A nanobody against an EfeO-type cupredoxin-like domain

The surface this nanobody covers is a patch of beta strands and adjoining loops, rich in threonine and glycine, with a leucine, a histidine and an asparagine among them. It belongs to an EfeO-type cupredoxin-like domain-containing protein from unclassified Gemmatimonadota. All structures and effects here come from computation, and none from experiment.

The target sequence, possibly one domain of the protein, is: MAFVAACKSSTSPSGGGHSTTISVENNFFSPTPDTVPVGQVTFTWATPSNGHNVTWLTGPTTPGNSQTMQSGTFPATLQAGTYTYHCTIHAGMNGTIVVQ

The starting nanobody is: QVQLQESGGGLVQAGGSLRLSCAASGHTFNIIAFGWFRQAPGKEREFVGAIDWSGGTTSYADSVKDRFTISRDNAKNTVYLEMNNLKPEDTAVYYCAAYELVRVGSNLYDLKQYWGQGTQVTVSS

Predicted complex (target, then binder):
Amino acid sequence: MAFVAACKSSTSPSGGGHSTTISVENNFFSPTPDTVPVGQVTFTWATPSNGHNVTWLTGPTTPGNSQTMQSGTFPATLQAGTYTYHCTIHAGMNGTIVVQ
Amino acid sequence: QVQLQESGGGLVQAGGSLRLSCAASGHTFNIIAFGWFRQAPGKEREFVGAIDWSGGTTSYADSVKDRFTISRDNAKNTVYLEMNNLKPEDTAVYYCAAYELVRVGSNLYDLKQYWGQGTQVTVSS
Repeated sequence: MAFVAACKSSTSPSGGGHSTTISVENNFFSPTPDTVPVGQVTFTWATPSNGHNVTWLTGPTTPGNSQTMQSGTFPATLQAGTYTYHCTIHAGMNGTIVVQ
Repeated sequence: QVQLQESGGGLVQAGGSLRLSCAASGHTFNIIAFGWFRQAPGKEREFVGAIDWSGGTTSYADSVKDRFTISRDNAKNTVYLEMNNLKPEDTAVYYCAAYELVRVGSNLYDLKQYWGQGTQVTVSS
């Protein structure tokens, strides 16, 4: 029903998502925090982009870092645990992934 | 709620060395990483390097790789930046950052960042 005023389906926050695709935006990652199963996540640059990278701060067996990019994708294979990452271009552009 | 204090900046000649310190105080139990950033006049703040607090794994910007070393003293809640073979282009205000892992739900975490006030490093030719 288009008239249902319940906020739970149409206004649910995207933060704390379960997406294996993480959007690289100007100047934030979405979703973050994120919860995913063991395996691959893909970072996808939204366009137009100011230029961003994915650089790992902490985590179990951290994967390689991305280059600074303005478009495209960056896959990362993750093990169980908690990963933290940031963009080294923009101070405060950070994210977390819980892998379980 | 976390305070960071940098020290050790100053004037040094090209080719010289300098060691910066960043002491963390306050509610530090959930700090999982520290970073060093720098800002030269007229430029954006740029990443220098970071350290995973518990594991000690470090990462560095390409421009400082093999010249700068980050280390830590967990007992003192202090991170260090040892800068060797300094060049005039390393002249900047150097900032320490700390990363707090904040629980925002059941097994759900966010990352909060704290900044120091900065310490000036000047490398003369």

Residues are numbered sequentially along each chain, without an antibody numbering scheme. Mutations are always in the binder, and each variant is built on and compared with the template, the best design so far.

We begin with isoleucine 32 to valine in CDR1, plus tyrosine 109 to asparagine and leucine 111 to phenylalanine in CDR3. Ile32 rests on target Thr58 and Thr84, and Leu111 on target Thr84 and Asn94. Tyr109 lies against target Val98 and has a backbone hydrogen bond with Thr96. The variant comes out far behind in the prediction. It cannot be placed reliably on the target, and we cannot separate the three effects.

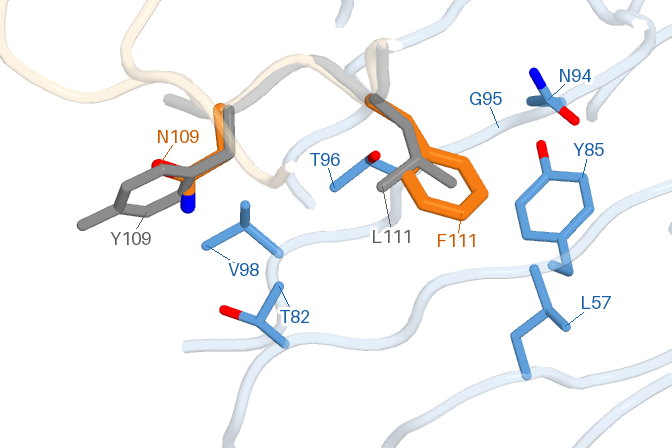
Leucine 111 to phenylalanine and tyrosine 109 to asparagine near target Asn94, Thr96 and Val98, with old side chains gray, new ones orange and target residues blue. Each close-up shows one of several predicted models, with close polar atoms joined by dashes; the text goes by what most predictions agree on, which may be fewer bonds.

Next, take tyrosine 109 to glutamine with leucine 111 to histidine, replacing the side chains that meet target Val98, Thr84 and Asn94. This is a far poorer predicted binder. No convincing complex forms, perhaps because polar groups now stand where largely nonpolar ones covered the strands.

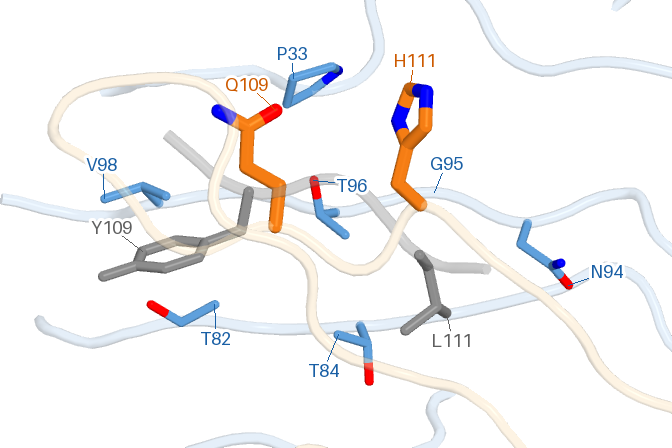
Leucine 111 to histidine and tyrosine 109 to glutamine, overlaid on the earlier pose beside target Thr84, Asn94 and Val98.

Now consider tyrosine 109 to proline alone, removing the aromatic ring from target Val98. The variant is superior by the score and becomes the template. Pro109 keeps the Val98 contact and the backbone bond with Thr96, and adds target Thr82, while binder Asn107 loses its hydrogen bond to target Gln100. The compact ring may fit these strands better than tyrosine does.

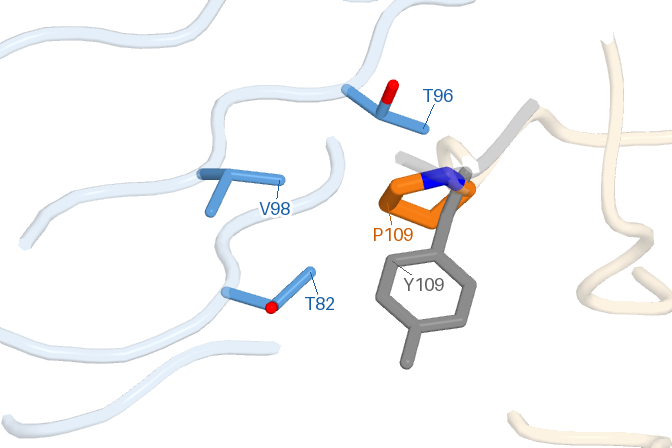
Tyrosine 109 to proline, with target Thr82, Thr96 and Val98.

We then combine isoleucine 32 to valine with leucine 101 to phenylalanine and leucine 111 to isoleucine in CDR3. All three old residues reach target Thr84, Leu101 only faintly. The result is far inferior by the score. Val32 keeps only target Thr58, Phe101 finds no lasting partner, and binder Pro109 trades target Thr82 for Thr96. Ile111 still meets Thr84 and Asn94, so the trouble may be a looser overall fit around Thr84.

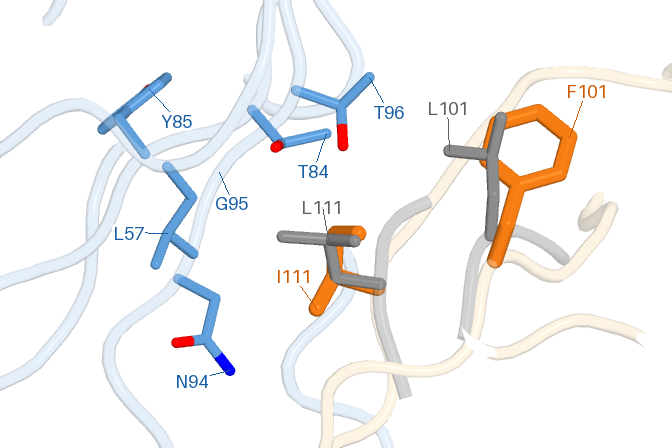
Leucine 111 to isoleucine and leucine 101 to phenylalanine, with target Leu57, Thr84 and Asn94.

Threonine 57 to serine trims a CDR2 residue that has no regular contact with the target. It is predicted to be harmless but no help, so the template stays. Serine also stands clear, suggesting that the lost methyl group does little.

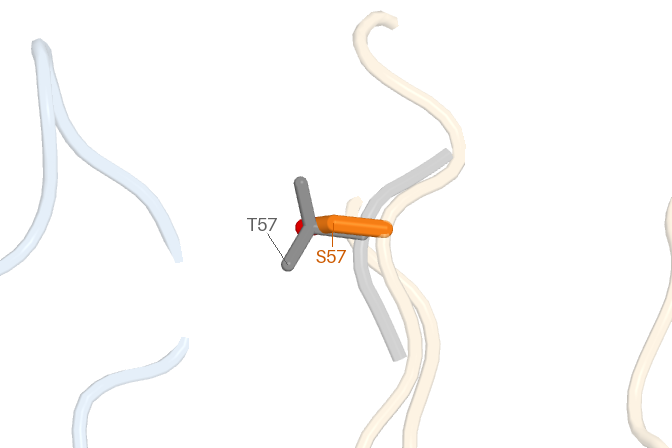
Threonine 57 to serine, with no target residue close enough to draw.

Another variant pairs aspartate 52 to serine in CDR2 with proline 109 to tyrosine. Asp52 leans on target Thr58, and Pro109 on target Thr82 and Val98. The pair comes out behind in the prediction. Ser52 only grazes target Leu57 and Thr58, and Tyr109 gives up Thr82. Undoing the proline probably contributes, while the serine's share is unknown.

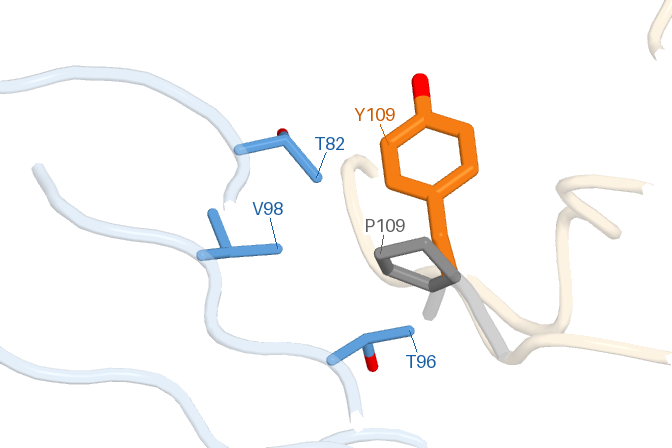
Proline 109 to tyrosine, with target Thr82, Thr96 and Val98.

Now isoleucine 32 to valine joins two CDR3 mutations, glutamate 100 to arginine and glutamine 113 to isoleucine. Ile32 contacts target Thr58 and Thr84, Glu100 has no stable partner there, and Gln113 hydrogen bonds to the backbone of target Gly92. This is a better predicted binder, and all three mutations enter the template. Val32 retains just Thr58, Arg100 remains unengaged, and Ile113 brushes target Gly92 and Asn94. Binder Pro109 now rests on target Thr96 but loses its backbone bond there and its Thr82 contact. These contacts do not explain the gain, and no single mutation can claim it.

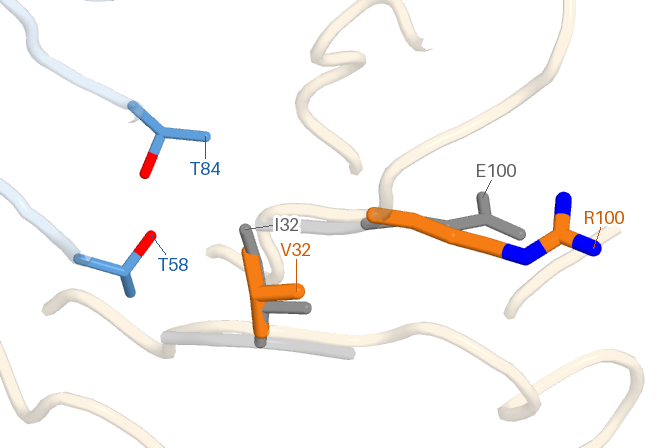
Isoleucine 32 to valine and glutamate 100 to arginine, with target Thr58 and Thr84.

Within CDR3, we try tyrosine 99 to aspartate, serine 106 to tyrosine and leucine 108 to threonine. Tyr99 lies against target Leu57 and Asn94 and hydrogen bonds to His86. Ser106 skims target Gly15, and Leu108 covers target Gly15 and Pro33. The combination is predicted to be very harmful. The nanobody has no dependable placement, plausibly because two packing side chains have become smaller and more polar.

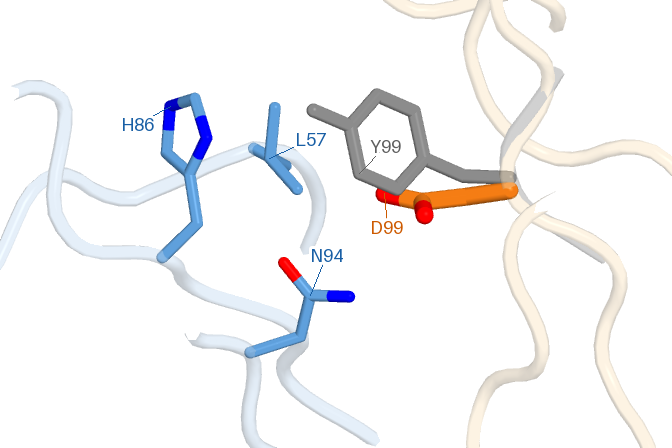
Tyrosine 99 to aspartate, overlaid on the earlier pose beside target Leu57, His86 and Asn94.

Valine 102 to isoleucine enlarges a CDR3 residue with no persistent target contact. The variant comes out about level and is not kept. Ile102 likewise stays off the target, which may be why so little changes. Elsewhere, binder Asn107 gains a backbone hydrogen bond with target Thr35, and Pro109 leaves target Thr96.

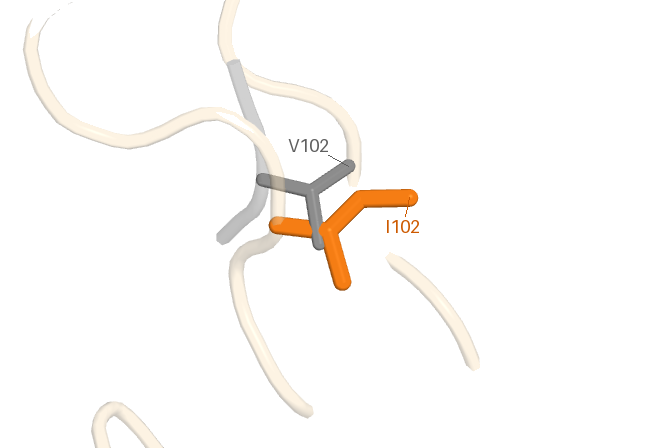
Valine 102 to isoleucine, with no target residue within drawing range.

What about aspartate 52 to asparagine, where CDR2 meets target Thr58? The score is essentially unchanged, and so the template stands. Asn52 touches target Leu57 and Thr58 only lightly, suggesting that neither the charge nor close packing matters much here.

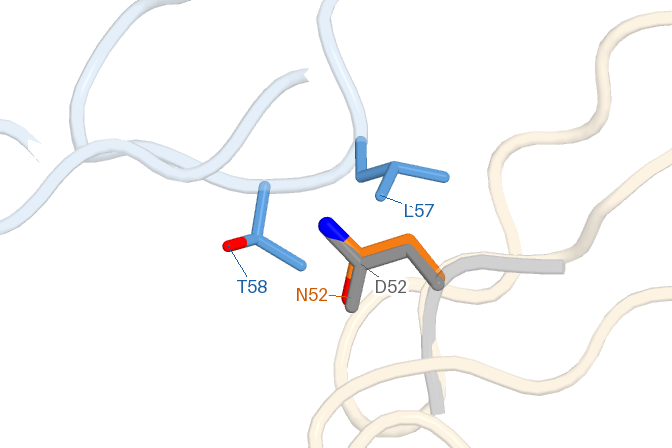
Aspartate 52 to asparagine, with target Leu57 and Thr58.

Threonine 57 to serine returns, together with asparagine 107 to glycine in CDR3. Neither old residue holds a contact with the target. The variant comes out ahead in the prediction, and both mutations carry forward. Neither new residue engages the target, and binder Pro109 loses its packing against target Thr96, so contacts offer no explanation. Since the serine alone is neutral on an earlier template, glycine is the likelier cause, perhaps by easing a bend in the loop.

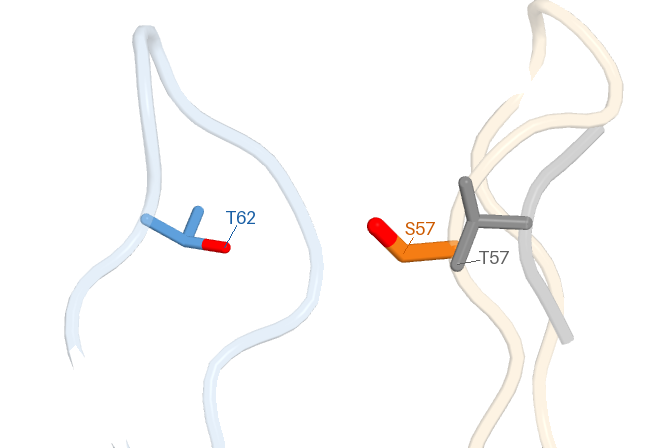
Threonine 57 to serine, with target Thr62.

Tyrosine 99 to glutamate changes only the ring that, in this template, sits on target Leu57. It gives a far poorer predicted binder. The model finds no trustworthy arrangement of the two chains, and a flexible acid presumably cannot replace the ring's packing against leucine.

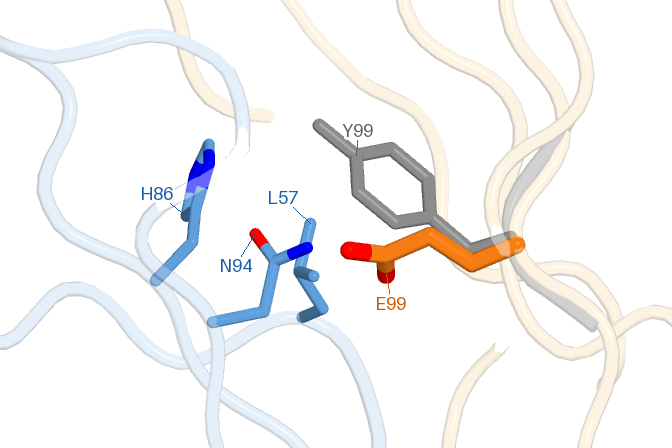
Tyrosine 99 to glutamate, overlaid on the earlier pose beside target Leu57, His86 and Asn94.

Tyrosine 99 to asparagine puts a neutral amide at that same contact with target Leu57. This variant falls far behind in the prediction, again without a well-defined complex. Negative charge therefore cannot be the whole story, and losing the large aromatic side chain is the likely common cause.

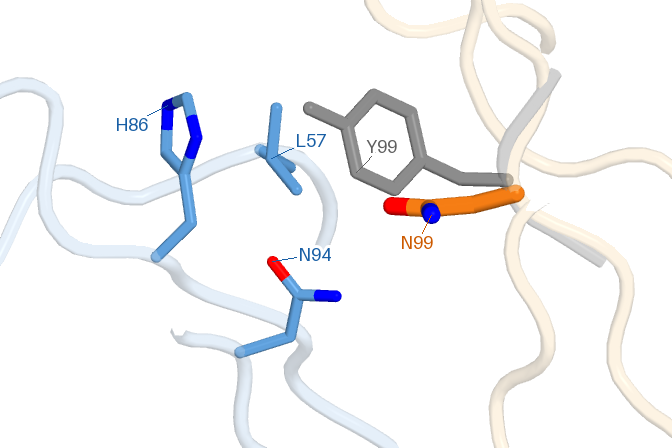
Tyrosine 99 to asparagine, overlaid on the earlier pose beside target Leu57, His86 and Asn94.

Next come alanine 33 to leucine in CDR1 and leucine 111 to glutamine. Ala33 just reaches target Leu57 and Thr58, while Leu111 sits on target Thr84 and Asn94 with a backbone hydrogen bond to Thr96. By the score, the pair is far inferior. Its position on the target is uncertain. Crowding at binder position 33, added polarity at 111, or both could be responsible.

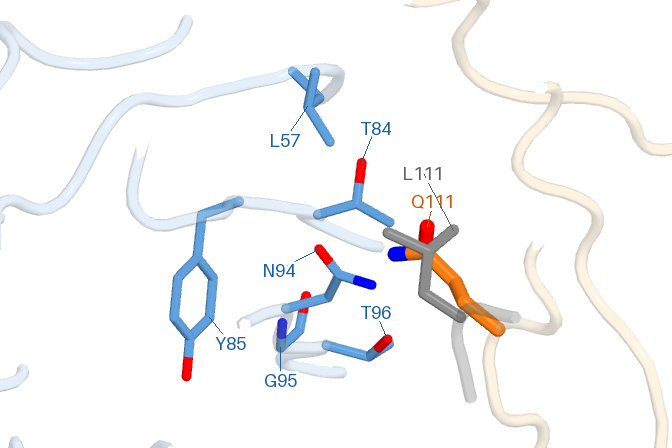
Leucine 111 to glutamine, overlaid on the earlier pose beside target Thr84, Asn94 and Thr96.

Leucine 111 to phenylalanine, on its own, places an aromatic ring at the contact with target Thr84 and Asn94. The mutation is predicted to be strongly harmful. Phe111 still meets both residues and adds target Gly95, but the backbone bond to Thr96 is gone. The larger ring may hold the loop away from the strand, so touching more residues need not mean fitting better.

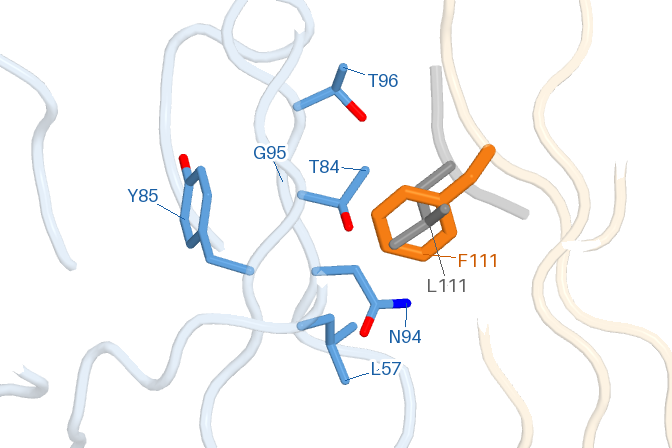
Leucine 111 to phenylalanine, with target Thr84, Asn94, Gly95 and Thr96.

Now take tyrosine 99 to histidine, proline 109 to leucine and isoleucine 113 to asparagine. On the target, Tyr99 contacts Leu57, Pro109 contacts Val98, and Ile113 grazes Gly92 and Asn94. The prediction puts this variant far behind. No reliable binding mode emerges, which fits a need for tyrosine at 99, although the other mutations may contribute.

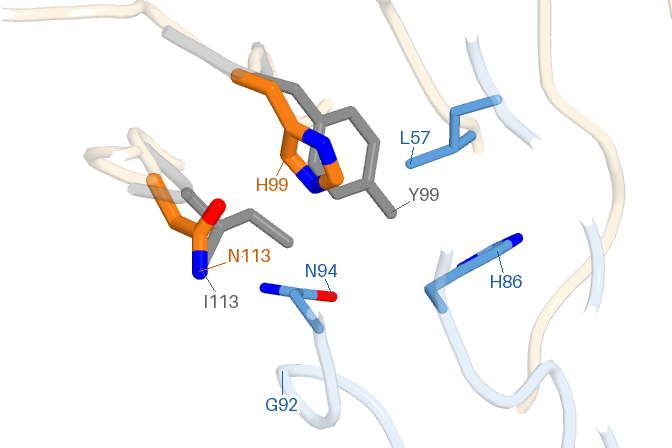
Tyrosine 99 to histidine and isoleucine 113 to asparagine, overlaid on the earlier pose beside target Leu57, His86, Gly92 and Asn94.

Another CDR3 combination is tyrosine 99 to methionine, valine 104 to tyrosine and leucine 111 to tryptophan. Tyr99 covers target Leu57, Val104 target Pro33, and Leu111 target Thr84 and Asn94. We get a much poorer predicted binder, with no settled position on the target. The replacements all offer nonpolar surface, so shape probably matters as well.

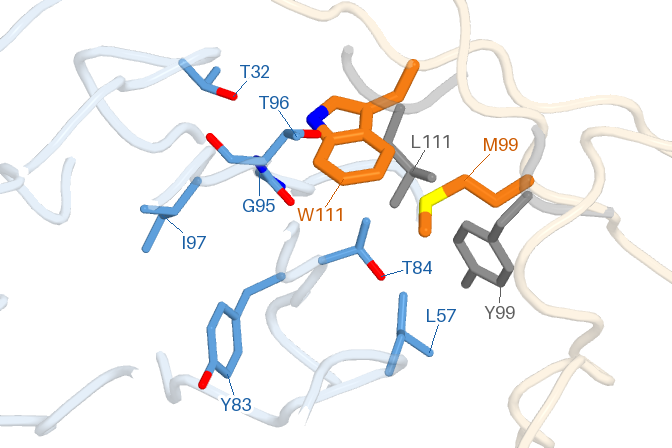
Leucine 111 to tryptophan and tyrosine 99 to methionine, overlaid on the earlier pose beside target Leu57, Thr84 and Thr96.

Proline 109 to lysine exchanges the small ring on target Val98 for a long, charged chain. It is predicted to be helpful and joins the template. Lys109 itself only skims target Pro33 and Thr96, but binder Tyr99 gains packing against target Asn94, and binder Asp110 against target Thr32. Releasing proline's constraint may let the rest of the loop settle closer.

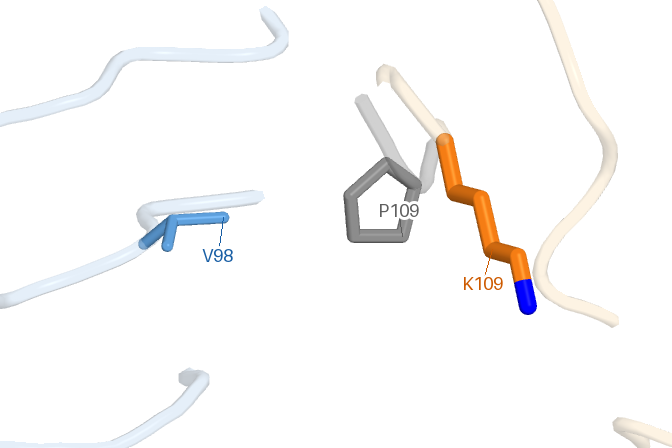
Proline 109 to lysine, with target Val98.

That variant is the best overall, a far better predicted binder than the start, with a confidently modelled interface. It carries Val32, Ser57, Arg100, Gly107, Lys109 and Ile113.

Its sequence is: QVQLQESGGGLVQAGGSLRLSCAASGHTFNIVAFGWFRQAPGKEREFVGAIDWSGGSTSYADSVKDRFTISRDNAKNTVYLEMNNLKPEDTAVYYCAAYRLVRVGSGLKDLKIYWGQGTQVTVSS

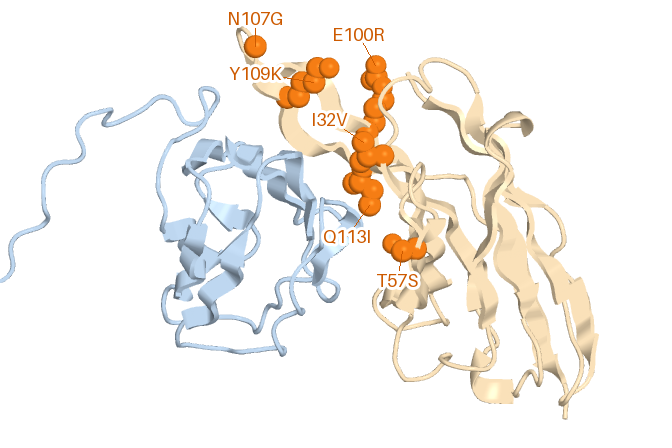
The whole final complex, with the target pale blue, the binder pale orange and the side chains that differ from the start as orange spheres.

So what does this target want? Above all, the predictions favor tyrosine at binder position 99, lying on target Leu57 and Asn94 and hydrogen bonding to His86, and leucine at 111, fitting against target Thr84 and Asn94 with a backbone bond to Thr96. In the final model, binder Asp110 adds hydrogen bonds to target Thr32 and Thr96, while the aliphatic Val104 and Leu108 cover target Pro33. Binder Val32, Ala33 and Asp52 line target Leu57 and Thr58, and the framework aromatics Phe37, Phe47 and Trp115, never varied here, cover target His86, Thr88 and Ala91.

The predictions favor making changes around this core: lysine over proline over tyrosine at binder position 109, probably glycine at 107, and Val32, Arg100 and Ile113 as a group. They argue against replacing Tyr99 with a smaller polar or acidic residue, and against an aromatic ring in place of Leu111. Every variant that alters either residue comes out far behind in the prediction.